# Mutating a helical minibinder against D,D-heptose 1,7-bisphosphate phosphatase

The target was bacterial D,D-heptose 1,7-bisphosphate phosphatase: MTTQAIFLDRDGTLNEDPGYLGDPLKVKIFPGVGEALSRLKNNYHFKLIVISNQSGISRGLITEKQVYSVNRMVNTLLAKHNVQIDAFYFCPHHPDFSTAEESECRKPSTQMILRAAEEHNINLSGSYFVGDSVADIKCGLNAGLKTILVKTGNGRESLSILQKENKIPSFVADNFSEVSNYIINDSTGVNN

The starting binder had 64 residues: MSPEARRRRRELTAKFRALFAQLDELYDEAEQRGETTAETRARIAAIHAEMLDVVEQLEELERQ

Folding the sequences together gives this model.
Amino acid sequence: MTTQAIFLDRDGTLNEDPGYLGDPLKVKIFPGVGEALSRLKNNYHFKLIVISNQSGISRGLITEKQVYSVNRMVNTLLAKHNVQIDAFYFCPHHPDFSTAEESECRKPSTQMILRAAEEHNINLSGSYFVGDSVADIKCGLNAGLKTILVKTGNGRESLSILQKENKIPSFVADNFSEVSNYIINDSTGVNN
Amino acid sequence: MSPEARRRRRELTAKFRALFAQLDELYDEAEQRGETTAETRARIAAIHAEMLDVVEQLEELERQ
Repeated sequence: MTTQAIFLDRDGTLNEDPGYLGDPLKVKIFPGVGEALSRLKNNYHFKLIVISNQSGISRGLITEKQVYSVNRMVNTLLAKHNVQIDAFYFCPHHPDFSTAEESECRKPSTQMILRAAEEHNINLSGSYFVGDSVADIKCGLNAGLKTILVKTGNGRESLSILQKENKIPSFVADNFSEVSNYIINDSTGVNN
Repeated sequence: MSPEARRRRRELTAKFRALFAQLDELYDEAEQRGETTAETRARIAAIHAEMLDVVEQLEELERQ
């Protein structure tokens, strides 16, 4: 294990979630995300890996090509901060529209995380999951990752649900500046 | 929005779509080859710069 990663949800975490996002012109990165990711990757050498559920594909609302296009636009917008996502993984399935076997990739399953760790030589024990949904935090917990819930997107509702279920994230952040500060302090042992 | 601003928005949107189509073609070509050459990376970077400029101009029109 040679590299640590920040696993990231996309919609509601990196960019605004307008529902079934398929048009690259509609991609809007949240303020502070680009700066935070640039710092984590360029100064602290984390890999940046997106893990997303894209059930809009199995629902017939967007295509896989549209998911690729949106992912490419995320990297286009991040380029002004001299950073890019190293890899994107998505699950196109949902049990309402797919078989149970097909849907095994869907968060909170760790399948996409484990594949990314194998393909990119990631040390999961020093890695993080950042997301705005219940599925994100459960996915990170299931994989033994430290978890950060952002209050953008569905984050406030997700926090309420997670507290009720006693599934406590390692940190709750208002924005990505707080995400990067937490990760840097935690990974360097400043607050030991 | 004025007729001139609406025409400019249409022009910028068409330019964005054309640039994005070129970007998609470069990514598709790289995937077919199993690698991204230095030349392809440079072309992608150039397209990114043009697309960022177009997006900024579109955002400026929305503020008017």

The site was a largely helical surface, formed by target residues D23 to L25 and a stretch from K65 to K80. On the binder's first helix, F16 and F20 covered a nonpolar patch around target P24, L25 and M73. Binder R17 paired with target D23, while binder D24, Y27 and D28 gathered around target R72. From the second helix, H48, M51 and L52 all met target T76.

Nothing here was measured in an experiment: the structures and the effects on binding are all computational predictions. Each design was made from, and compared with, the best one up to that point, which is called the parent sequence.

## D to A at position 24

Changing D to A at position 24 put the design far behind the parent sequence in the prediction. Binder D24, on the first helix, had formed a hydrogen bond with target S69 and a salt bridge with target R72. Alanine can do neither, and the mutant could not be placed on the target with confidence. Losing those polar interactions was the likely cause.

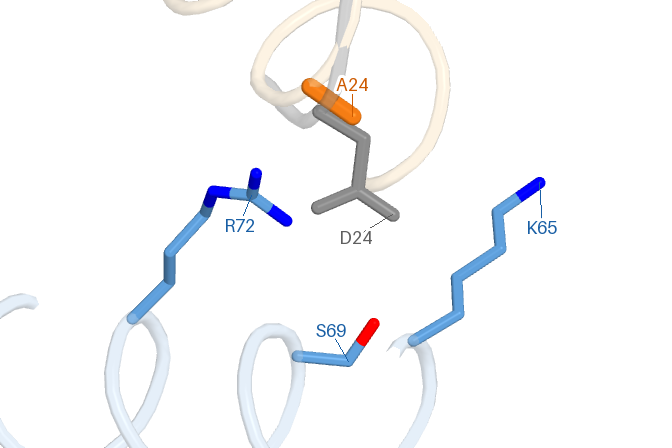
D to A at binder position 24, with the old side chain in gray, the new one in orange, and target K65, S69 and R72 in blue. Each close-up shows one of several predicted models, with close polar atoms joined by dashes; some don't hold up in repeat predictions, and the text doesn't count them.

## L to N at position 58

The design with L to N at position 58 came out far behind. Binder L58, on the second helix, had only grazed target L25, yet asparagine left no reliable model of the complex. So light a contact hardly explains the loss. Asparagine is polar and a poor helix former, so it may have disturbed the binder's own structure.

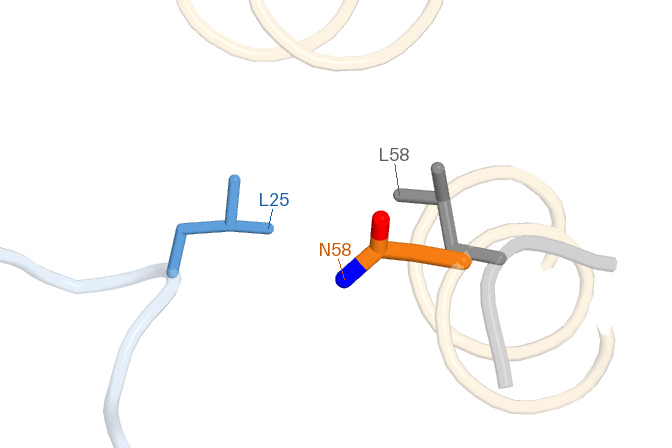
L to N at binder position 58, beside target L25.

## R to L at position 17

With R to L at position 17, the prediction fell far behind the parent sequence. This first-helix arginine had done two jobs, forming a salt bridge with target D23 and resting against target L25. Leucine offers nonpolar surface but no charge to answer the aspartate, which may be why no convincing binding mode emerged.

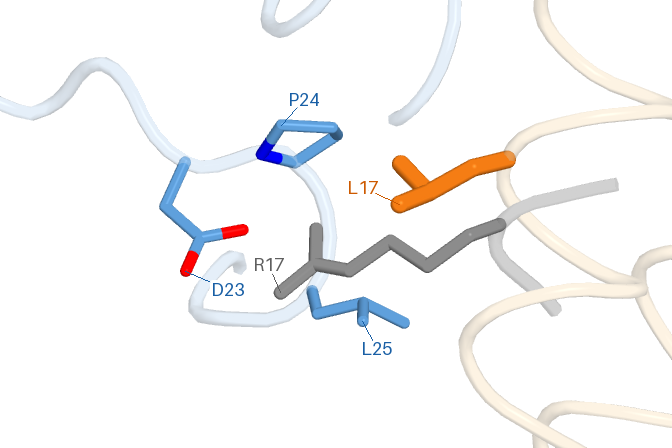
R to L at binder position 17, with target D23, P24 and L25.

## L to K at position 52

Mutating L to K at position 52 left the design trailing by a wide margin. Binder L52 had nestled against target T76, L77 and K80, whereas the lysine version had no dependable placement. A positive charge close to target K80 was plausibly unwelcome, and a flexible lysine would replace leucine's compact nonpolar surface poorly.

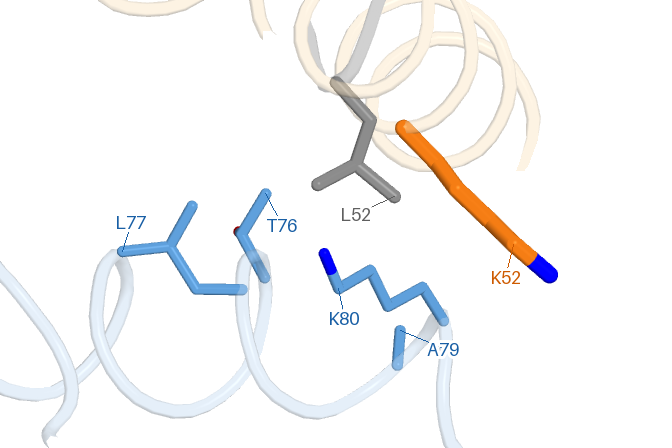
L to K at binder position 52, near target T76, L77, A79 and K80.

## L to A at position 52

L to A at position 52 also came out far behind in the prediction, and the bound arrangement was again uncertain. Alanine adds no charge, so repulsion could not account for both losses at this position. Its methyl group was probably too short to fill the space that leucine had occupied against target T76, L77 and K80.

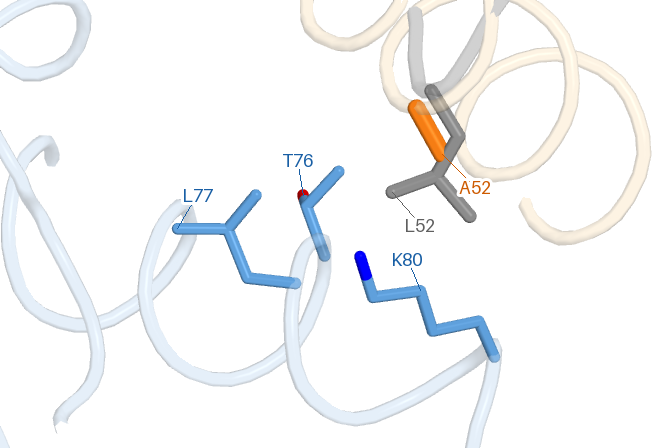
L to A at binder position 52, facing target T76, L77 and K80.

## F to Y at position 16 and D to Q at position 24

Together, F to Y at position 16 and D to Q at position 24 landed far behind the parent sequence. Binder F16 had lain against target P24, L25 and M73, and binder D24 had engaged target S69 and R72. The double mutant gave no trustworthy complex. A hydroxyl on the nonpolar patch or the missing charge beside R72 could each have hurt, and this design did not separate them.

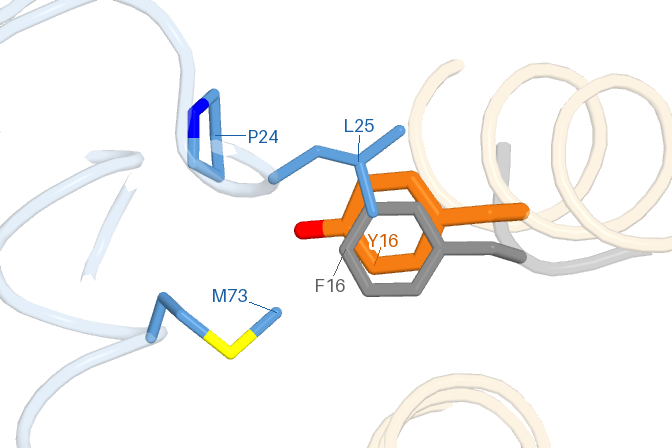
The F to Y mutation at binder position 16, with target P24, L25 and M73.

## L to W at position 23

The prediction placed L to W at position 23 behind the parent sequence. Binder L23, on the first helix, had just brushed target R72 and T76. With tryptophan there, the binder's position on the target was unresolved, perhaps because the large, rigid ring did not fit the available space.

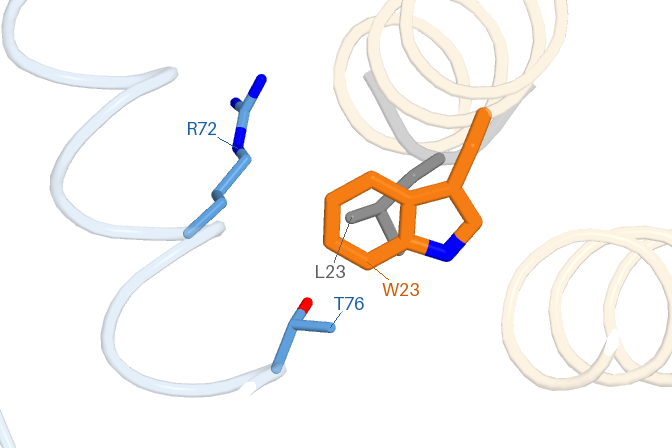
L to W at binder position 23, next to target R72 and T76.

## R to Q at position 17

R to Q at position 17 came out behind, although by less than leucine had. No reliable complex was predicted to replace the one in which arginine contacted target D23 and L25. Glutamine's polar amide may suit a neighboring aspartate better than leucine does, but neither can form a salt bridge, suggesting that the positive charge mattered.

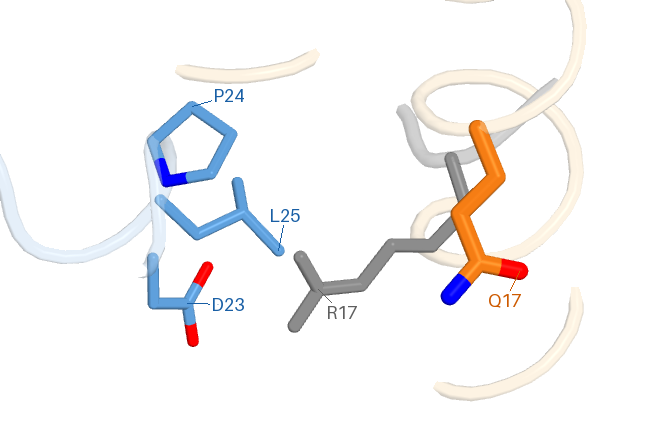
R to Q at binder position 17, alongside target D23, P24 and L25.

## F to Y at position 16 and L to V at position 23

Combining F to Y at position 16 with L to V at position 23 dropped the design far behind. In the parent sequence, F16 had covered target P24, L25 and M73, while L23 had lightly touched target R72 and T76. The mutant's contacts could not be established. Both designs containing Y16 had fared badly, casting suspicion on the hydroxyl, but tyrosine was never tested alone, and valine is less favorable in a helix than leucine.

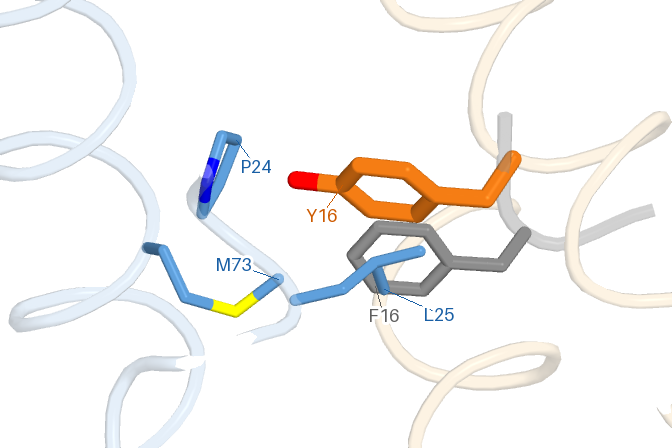
The F to Y mutation at binder position 16, shown against target P24, L25 and M73.

## R to A at position 43

R to A at position 43 came out far ahead in the prediction, and this design became the parent sequence. Neither arginine nor alanine at this second-helix position kept a consistent contact with the target. Elsewhere, binder H48 gained packing against target A79, but the contacts do not readily explain so large a gain. Alanine favors helices, so an indirect effect on the binder's shape is one possibility.

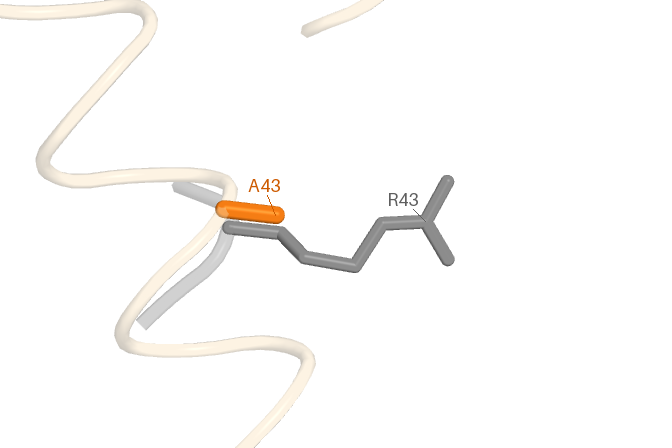
R to A at binder position 43, with no target residue near enough to be drawn.

## T to K at position 13

Made on the parent sequence carrying A43, T to K at position 13 finished far behind. Binder T13, on the first helix, had made only glancing contact with target L25, and the lysine mutant had no well-defined place on the target. A long, charged side chain may have been a poor neighbor for that leucine, or may have repelled binder R17 one turn away.

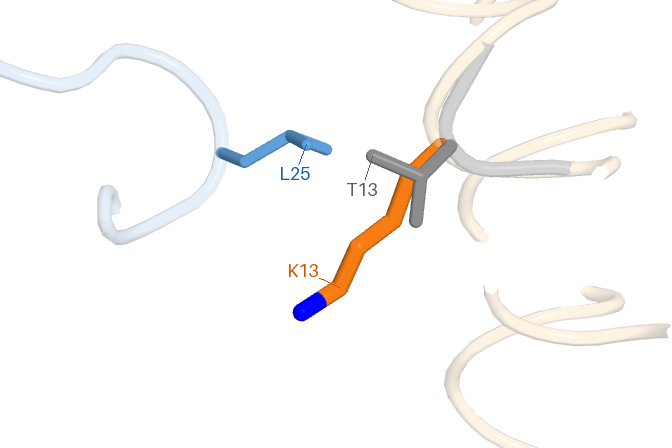
T to K at binder position 13, near target L25.

## F to H at position 16

Swapping F to H at position 16 sent the design far behind in the prediction. Phenylalanine had spanned target P24, L25 and M73, while histidine yielded no credible bound structure. Histidine is smaller and more polar, so the patch seemed to need a fully nonpolar ring. That reading also fits the two designs containing tyrosine here.

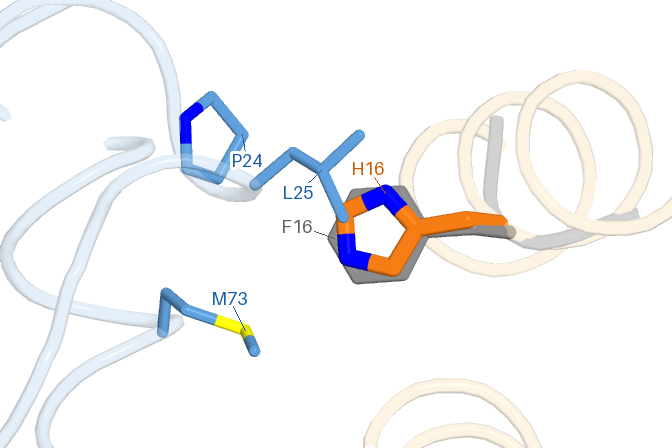
F to H at binder position 16, with the variant laid onto the earlier design's pose beside target P24, L25 and M73.

## L to Y at position 52

The design with L to Y at position 52 came out ahead, and Y52 joined A43 in the parent sequence. Leucine had been lying against target L77 and K80. Tyrosine sat against target T76 and K80 and made hydrogen bonds to the backbone of both. It apparently supplied the bulk that alanine lacked, without lysine's charge, and added a polar anchor.

The rest of the interface shifted too. Binder T13 gained packing with target L25, as did binder F20 and L23 with target R72. The binder lost the hydrogen bond from D24 to target S69, the salt bridge from D28 to target R72, and the contact from H48 to target A79.

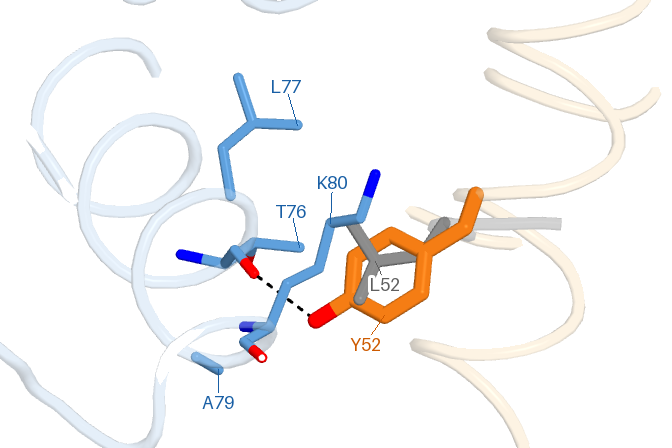
L to Y at binder position 52, among target T76, L77, A79 and K80.

## D to T at position 24

D to T at position 24 fell behind the new parent sequence, which therefore kept its aspartate. Binder D24 had still formed a salt bridge with target R72, whereas threonine scarcely reached that arginine. The likely cost was giving up a charge pair with almost nothing in return.

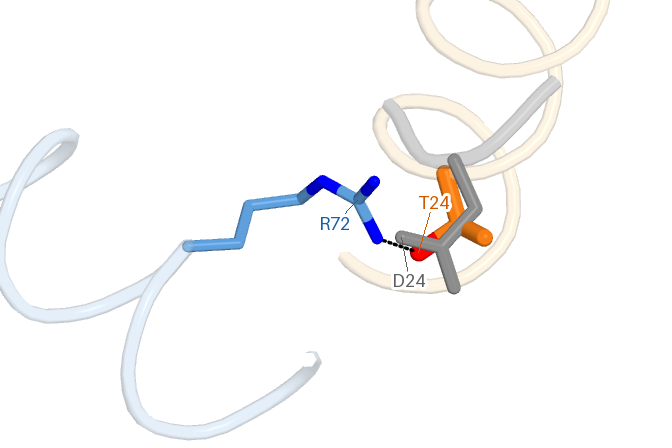
D to T at binder position 24, opposite target R72.

## D to T at position 24 and Y to Q at position 27

Pairing D to T at position 24 with Y to Q at position 27 moved the design ahead in the prediction, and both mutations were kept. Previously, binder D24 had formed a salt bridge with target R72, and binder Y27 had leaned against it. Now T24 and Q27 each made a hydrogen bond to R72, with T24 also packing against it. Binder D28 recovered its salt bridge to the same arginine, while binder T13 lost its packing with target L25.

Since T24 alone had fallen behind, Q27 made the difference in that background. Replacing the bulky ring with a flexible amide may have let R72 settle among three polar partners. Whether Q27 would have helped without T24 was not tested.

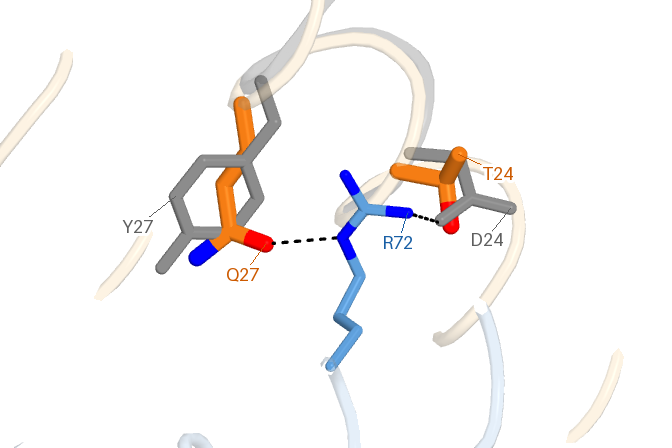
D to T at binder position 24 and Y to Q at binder position 27, around target R72.

## The final sequence and what the predictions favor

The best design overall carried T24, Q27, A43 and Y52: MSPEARRRRRELTAKFRALFAQLTELQDEAEQRGETTAETRAAIAAIHAEMYDVVEQLEELERQ

It came out far ahead of the starting binder, with a confidently predicted interface.

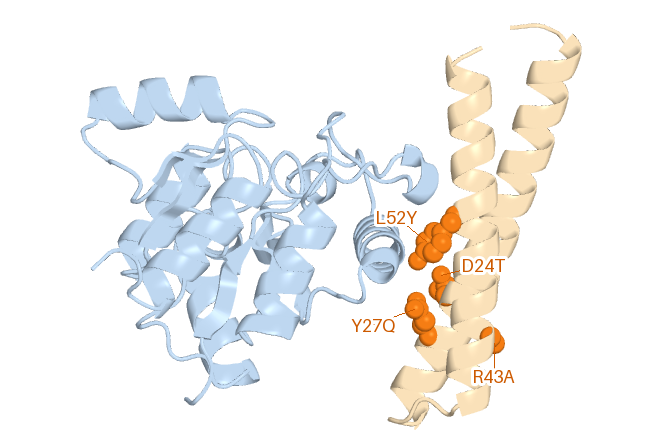
The whole final complex, with the target in pale blue, the binder in pale orange, and side chains that differ from the start as orange spheres.

The predictions favored a nonpolar center, with binder F16 and F20 over target P24 and M73, supported by binder M51 against target M73 and T76, and binder L58 against target L25. Beside that center, they favored a positive side chain at binder position 17 to pair with target D23. Position 52 did best with a large, uncharged side chain, particularly a tyrosine that reached the backbone of target T76. Target R72 was best served by binder T24, Q27 and D28 as a group. Away from the interface, alanine was preferred to arginine at position 43, for reasons that remained unclear.

On the binder, the predictions argued against a more polar ring at position 16, a neutral residue at 17, lysine at 13 or 52, alanine at 52, tryptophan at 23 and asparagine at 58. They also disfavored removing the aspartate at position 24 unless target R72 gained other polar partners.